# Designing a minibinder for bacterial thioredoxin

This site on bacterial thioredoxin poses a mixed chemical problem. Oily methionine, valine and tryptophan side chains lie among polar groups and exposed loop backbone, so a binder must cover nonpolar surface without stranding hydrogen-bonding partners.

Target sequence: MIDFWAEWCAPCRLVAPIVEELAREYKGRLKVGKVNVDEENELAMRFRIMSIPTIGLFKKGKMVDKIIGARPKADFVRFIEKHLNN

Starting minibinder, 94 residues: QSDEGRLAYFRARGLTPEERKEAPEVLARALKKELRELGVEEVHVRLDKKGNLSVSMSVKEGSEIARMSYEETAEKVLEVLRREFPKVRFEFLR

The predicted pose of the binder on its target:
């Protein structure tokens, strides 16, 4: 799971602590990382990130799903569980 | 939340070495000026060695830009790019 963010993105700052909580809760079942789109322009373009914050789920190097915008933690939990139990 | 981030990607062909150095700042200023009334507050422009141009925008919630599709937003950006560098070929990367 990757959090796509930037320094100037205020709602990205609301999502960051939620992502950190989920990283702890899903340790061993889900690898969690962050990508600063200003530092990794080519990577953001490769995955066609057109808005931030965007949380992408990846399997074998491919984005299999994404969730866009600042949302409650429960929305991210449902998003993750949809793909872990599939 | 109130200000979302939007990104648009373009290929730029025909920039001189001097223009490549100056284009990010020139374009960021022009985009901020031209799109401010549509709800754009911050603009960041980056150009890589391959000629890939990324435009990142802070968009105020409820603004005209926030109601546009990503394609419509990209077209607004493209108009400004072409005005600032009319001899350069800009292509929207979908």
């Amino acid at each position: 799971m990757i959090d796509f963010w930037a320094e100037w993105c205020a709602p990205c700052r609301l999502v960051a602590p939620i992502v950190e909580e989920l990283a702890r809760e899903y340790k061993g079942r889900l690898k969690v990382g962050k990508v600063n789109v200003d530092e990794e322009n080519e990577l953001a373009m490769r995955f066609r990130i057109m808005s931030i914050p965007t949380i992408g789920l990846f399997k074998k190097g491919k984005m299999v799903d994404k969730i866009i915008g600042a949302r409650p933690k429960a929305d991210f939990v449902r998003f993750i569980e949809k793909h872990l139990n599939n | 939340q109130s200000d979302e981030g939007r990104l648009a990607y373009f290929r730029a062909r025909g920039l001189t070495p001097e223009e490549r150095k100056e284009a990010p700042e020139v374009l960021a200023r022009a985009l901020k000026k031209e799109l401010r009334e549509l709800g754009v507050e911050e603009v960041h422009v980056r150009l890589d060695k391959k000629g890939n141009l990324s435009v990142s925008m802070s968009v105020k919630e409820g603004s005209e830009i926030a109601r546009m599709s990503y394609e419509e937003t990209a077209e607004k950006v493209l108009e400004v790019l072409r005005r600032e560098f009319p001899k350069v070929r800009f292509e929207f990367l979908r």

All structures and binding outcomes here are computational estimates, and none has been measured.

The binder's first strand pairs with a target loop, making backbone hydrogen bonds from G5 to target I52 and from L7 to target M50. Each mutant is compared with the template, the best design so far. Substitutions are always in the binder.

## Strand 1 and the surrounding sheet

Q: L7 packs against target V37, M50, S51 and I52, while Y9 rests on target M45 and I49 and hydrogen-bonds to the I49 backbone. What do L7F and Y9L do together?

A: The mutant is predicted to bind far worse, and the template stays. No reliable pose emerges. A ring may crowd leucine's space, or the shorter residue at 9 may cover too little.

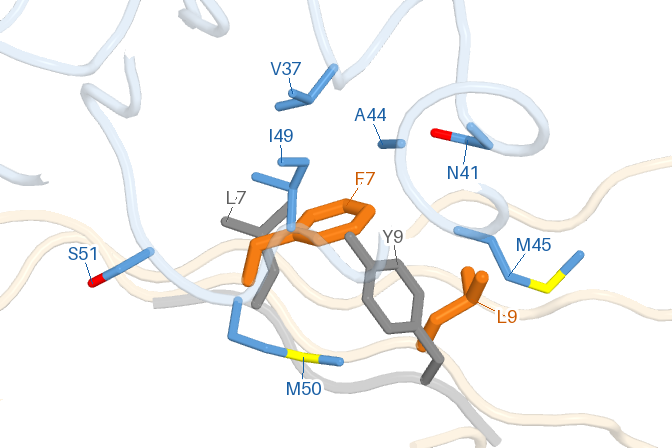
L7F and Y9L near target V37, M45, I49 and M50, with old side chains gray, new ones orange and target residues blue. Dashes in these pictures mark polar contacts in a single prediction; some don't hold up in repeat predictions, and the text doesn't count them.

Q: Y9 has those same contacts, and F92 on strand 4 has no lasting contact. How does Y9F with F92W fare?

A: Predicted affinity increases, making this the template. F9 lies on target A44 and M45, giving up the hydrogen bond, and W92 reaches target M50. Added nonpolar contact plausibly outweighs the lost bond, though either substitution could be responsible.

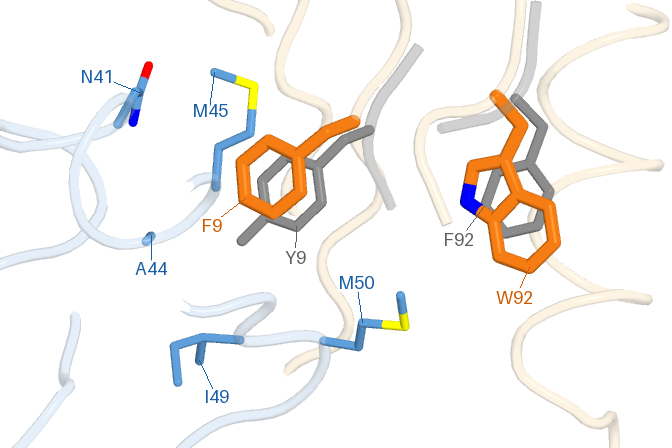
Y9F and F92W with target A44, M45, I49 and M50.

Q: Binder E42 and M57, on strands 2 and 3, only graze target W8. What follows from E42A with M57G?

A: The pair is predicted to be very harmful and is dropped. The model cannot place the binder with confidence. Such faint contacts hardly explain this, but glycine may destabilize the sheet.

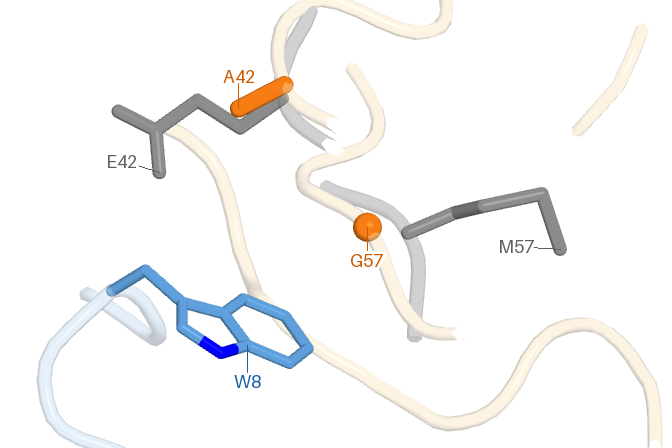
E42A and M57G near target W8, with the mutant laid onto the earlier design's pose.

Q: E4 brushes target W8, P11 and I52, and L7 sits against the target loop. What about E4D with L7T?

A: This mutant ranks far lower and is set aside, with no dependable pose. Threonine is shorter and more polar than leucine and may fill the site poorly, although E4D could contribute.

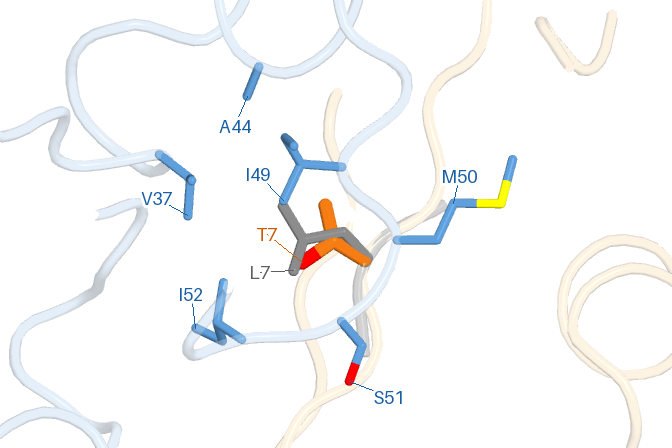
L7T among target V37, M50, S51 and I52.

## The sheet and its flanking loops

Q: M57 skims target W8, and terminal R94 lightly touches target R48 and M50. What is the effect of M57F with R94Y?

A: They are predicted to be harmless but no help, so the template stands. F57 still skims W8. Y94 packs on target M45 and R48 and hydrogen-bonds to the M45 backbone. However, binder Y70 stops packing on target S51 and W92 leaves target M50, perhaps cancelling the gain.

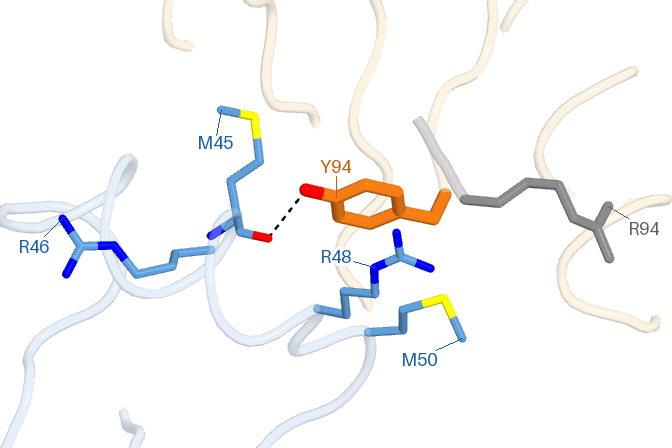
R94Y beside target M45, R46, R48 and M50.

Q: R6 makes glancing contact with target M50 and S51, and N52 on strand 3 leans on target M45. How do R6F and N52K perform?

A: Predicted affinity decreases sharply, and neither is kept. The pose is too uncertain to read. Changing R6 might disturb the pairing strand, or lysine's charge might suit methionine poorly.

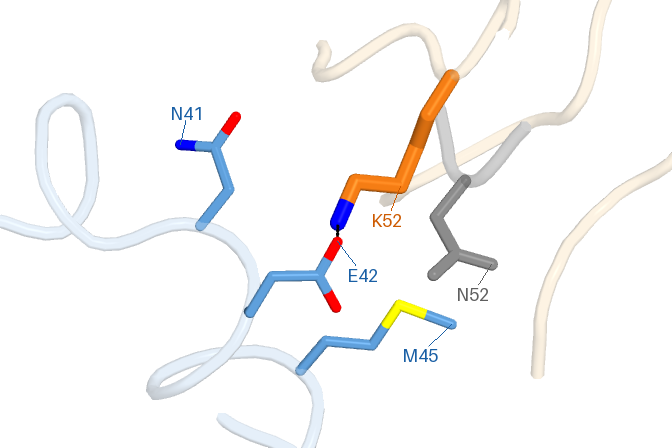
N52K near target N41, E42 and M45.

Q: L7 packs along the target loop, and F9 covers target A44 and M45. What happens with L7M and F9M?

A: The mutant is predicted to bind much worse and is discarded. No convincing complex forms in the model. Methionine is nonpolar too, but its flexible chain may match these surfaces less well.

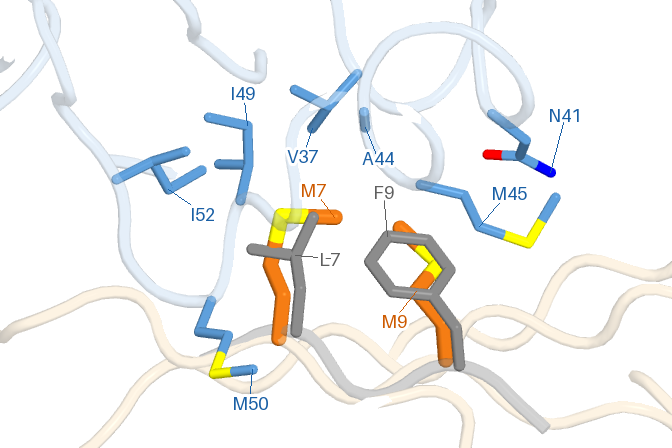
L7M and F9M with target V37, A44, M45, M50 and I52.

Q: Loop residue K50 forms a salt bridge with target E42, and S56 on strand 3 touches target W8. What comes of K50R with S56A?

A: The mutant ranks about level, leaving the template unchanged. A56 keeps the W8 contact, R50 finds no steady partner, and L7 loses its packing on target S51 and I52. The salt bridge seems dispensable, unless alanine offsets its loss.

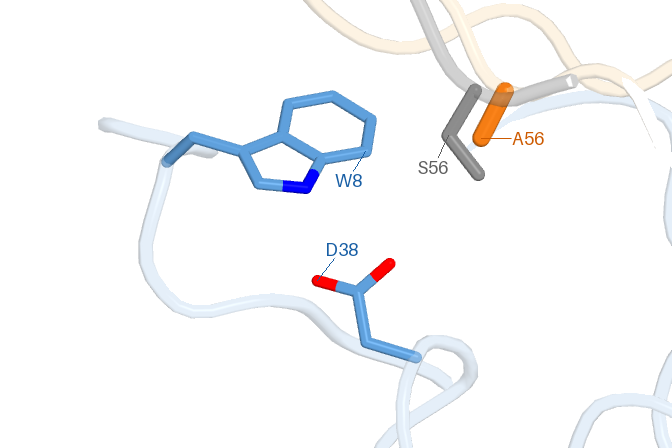
S56A with target W8 and D38.

Q: M57 is at the fringe of target W8, and R94 at the fringe of target R48 and M50. What do M57Q and R94L bring?

A: They are predicted to impair binding and are not retained. Q57 remains marginal, while L94 packs on target M45. W92 loses target M50 and L7 slips from target S51 and I52, which may cost more than L94 adds.

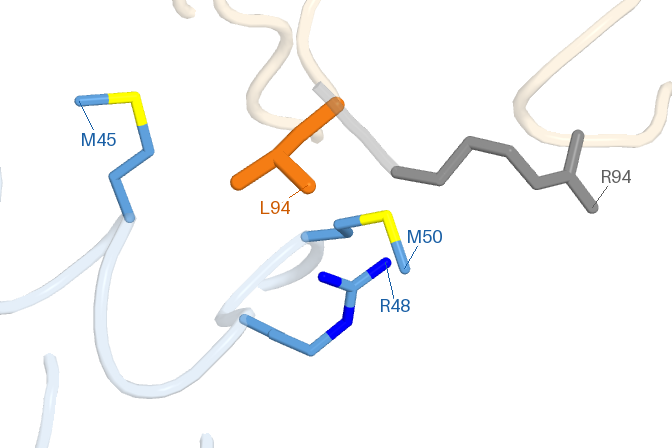
R94L near target M45, R48 and M50.

## Strand 1 and helix 2

Q: R6 brushes target M50 and S51, and F9 lies on target A44 and M45. How does R6Q with F9L rank?

A: It ranks far lower, so the template holds. There is no trustworthy pose. Leucine may be a poor stand-in for a flat ring, but R6Q cannot be excluded as the cause.

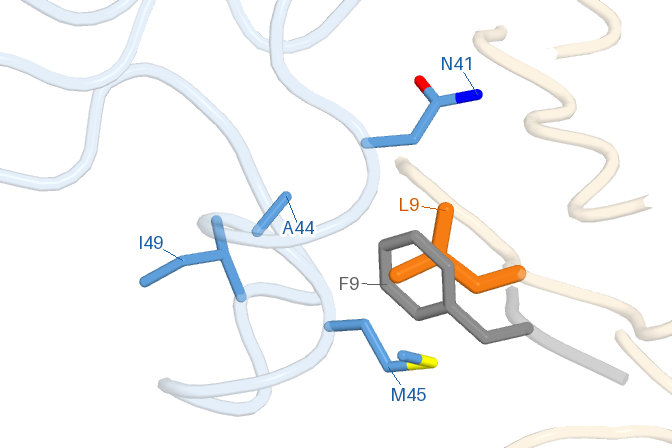
F9L with target N41, A44, M45 and I49.

Q: L7 contacts target V37 and the M50–I52 stretch, beside F9 on target A44 and M45. What results from L7W with F9Y?

A: Predicted affinity decreases steeply, and the mutant is dropped. W7 keeps its backbone bond but packs on target V37, N41 and A44, while Y9 lies on N41 and M45. The binder's N-terminal residues gain hydrogen bonds, yet binder N52, S54 and Y70 lose interactions. Tyrosine served at 9 originally, so tryptophan's bulk is the likelier disturbance.

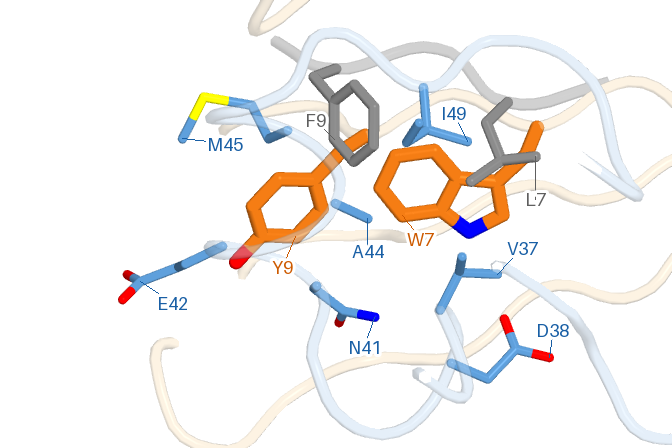
L7W and F9Y among target V37, N41, A44 and M45.

Q: L7 packs against the target loop, where Y70 on helix 2 touches target M50 and S51 and hydrogen-bonds to S51. What about L7V with Y70F?

A: The pair is predicted to be very harmful and is left behind. V7 keeps the backbone bond but packs only on target I52. F70 still packs but lacks the bonding hydroxyl, and W92 leaves target M50. New contacts, F9 with target N41 and S56 with target D38, apparently cannot compensate.

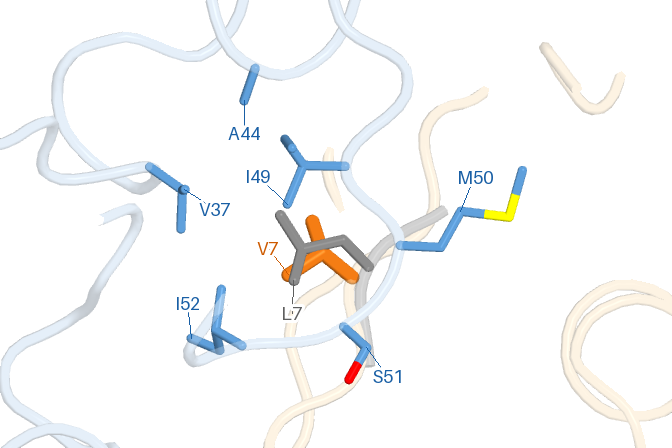
L7V with target V37, M50, S51 and I52.

## Strands 1 to 3 and the N-terminal loop

Q: D3 has no stable contact. Binder R46 on strand 2 packs on target D38 and N41 and hydrogen-bonds to the D38 backbone. How do D3G and R46F fare?

A: The mutant is predicted to bind better and becomes the template. G3 grazes target A10 and P11, and F46 packs on N41. The bond to D38 goes, as does one from S54 to N41. The contacts leave the gain unexplained, though a ring may offer firmer packing than flexible arginine.

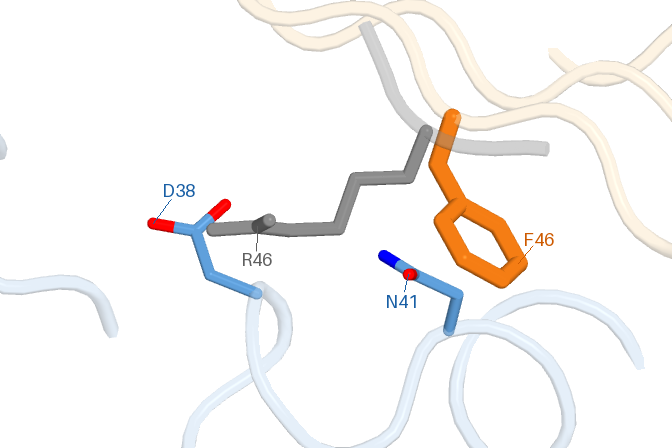
R46F beside target D38 and N41.

Q: R6 skims target M50 and S51, and L7 packs on target V37, M50 and I52. What do R6I and L7N do?

A: They are predicted to impair binding severely and are rejected. No credible pose remains. Burying asparagine's amide against nonpolar residues is probably costly, though R6I may share the blame.

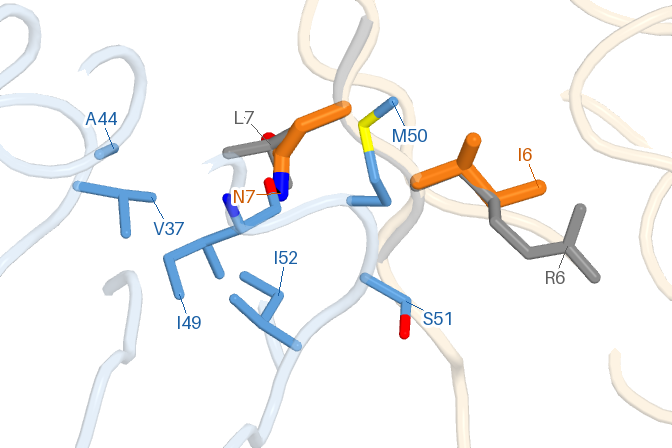
L7N and R6I near target V37, M50, S51 and I52.

Q: On strand 3, S54 touches target N41 and S56 touches target W8. What follows from S54T with S56A?

A: The pair is predicted to be helpful, and both enter the template. T54 and A56 keep the same partners. Threonine favors strands and adds a methyl group, while alanine presents a nonpolar face to tryptophan. S56A brought no net gain alongside K50R, which hints at T54 without isolating it.

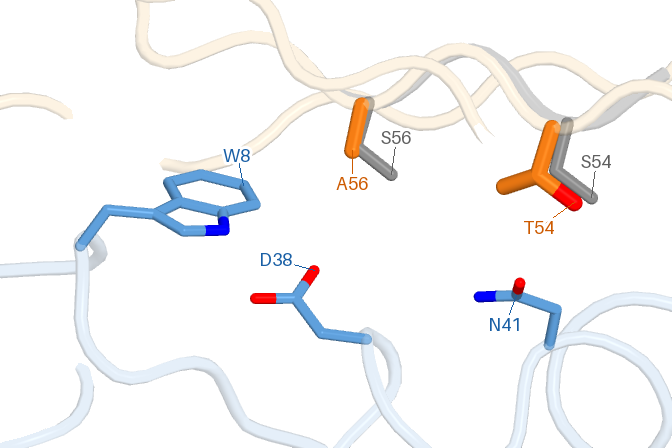
S56A and S54T with target W8, D38 and N41.

Q: G3 grazes target C9, A10 and P11, and Y70 packs on target M50 and S51, hydrogen-bonding to S51. How does G3P with Y70D compare?

A: It ranks lower, and the template stays. P3 packs on target S51 and I68 and E4 gains target P11, but D70 touches only M50. Losing the ring and its hydrogen bond probably outweighs those additions.

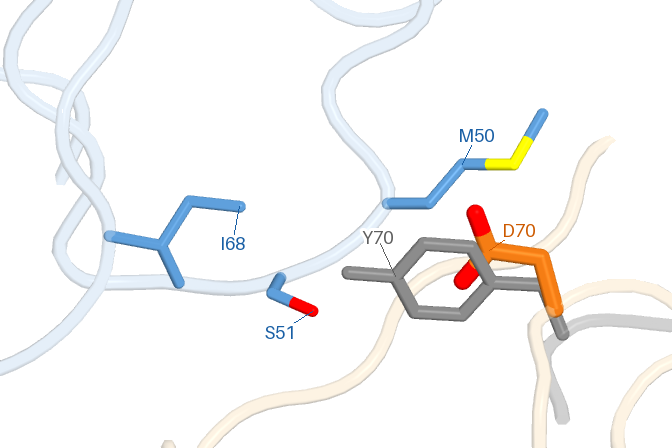
Y70D near target M50, S51 and I68.

Q: L7 now packs on target V37, M50 and I52, and F9 on target A44 and M45. What do L7M and F9M do in this template?

A: Again the mutant is predicted to bind far worse and is not kept. This time a pose is available: M7 keeps the backbone bond and trades target I52 for I49, while M9 keeps F9's partners. Such similar contacts do not explain the drop, though flexibility may play a part.

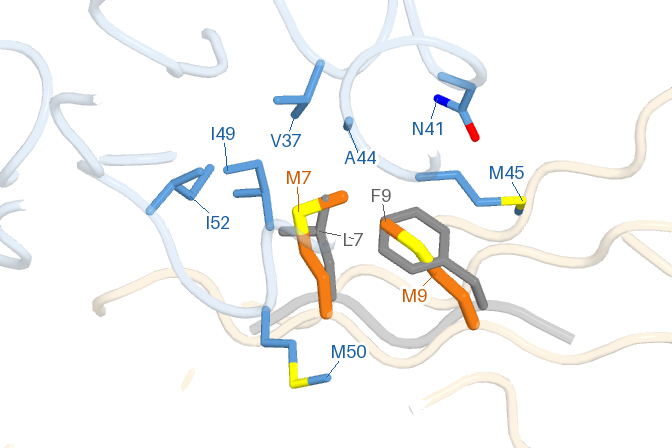
L7M and F9M among target V37, A44, M45, I49 and M50.

Q: Binder E42 just reaches target W8, and N52 packs on target M45. What is the effect of E42Y with N52K?

A: Predicted affinity decreases, so the template is unchanged. Y42 has no steady contact, and K52 still packs on M45. Charge beside methionine may be unfavorable, but the contacts offer no clear cause.

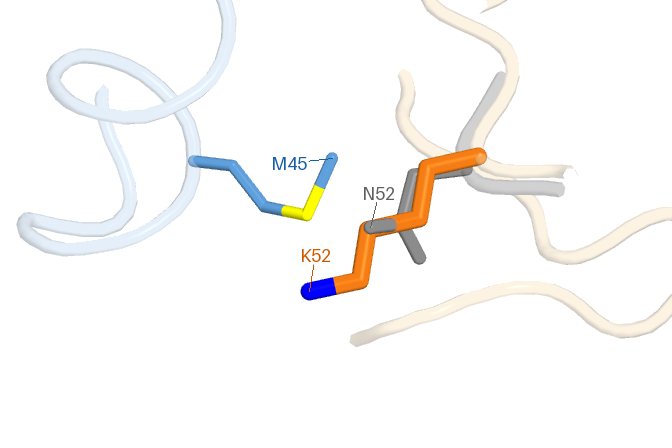
N52K against target M45.

## What this target wants

The best design carries D3G, Y9F, R46F, S54T, S56A and F92W. It is predicted to bind far better than the start, with a confidently modelled interface.

Final sequence: QSGEGRLAFFRARGLTPEERKEAPEVLARALKKELRELGVEEVHVFLDKKGNLTVAMSVKEGSEIARMSYEETAEKVLEVLRREFPKVRFEWLR

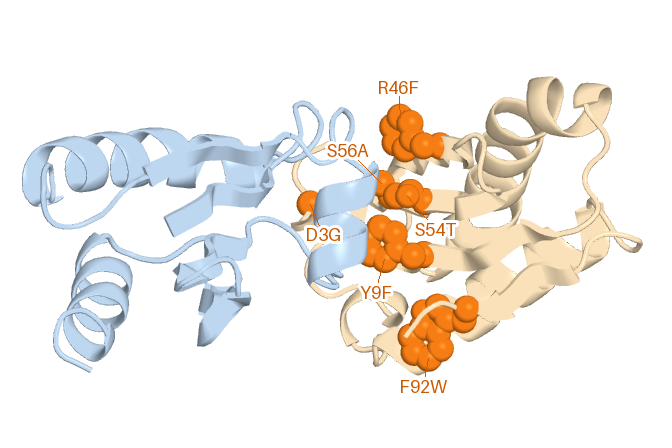
The final complex, with the target pale blue, the binder pale orange and side chains that differ from the start as orange spheres.

The predictions favor a strand paired through G5 and L7 with the backbone of target I52 and M50. Keep leucine at 7: every mutant replacing it ranks far lower, though each carries another substitution too.

They also favor aromatic rings around this strand: F9 on target A44 and M45, F46 on target D38 and N41, and W92 and Y70 on target M50, with Y70's hydroxyl bonding to target S51. Compact side chains suit strand 3, with N52 on target M45, T54 on target N41, and A56 and S58 joining H44 against target W8. R94 adds a backbone hydrogen bond with target R48.

As far as paired substitutions can show, the predictions argue against leucine or methionine at 9, lysine at 52, glycine at 57, replacing R6 or Y70, and adding peripheral contacts at the expense of packing on the target's M50–I52 loop.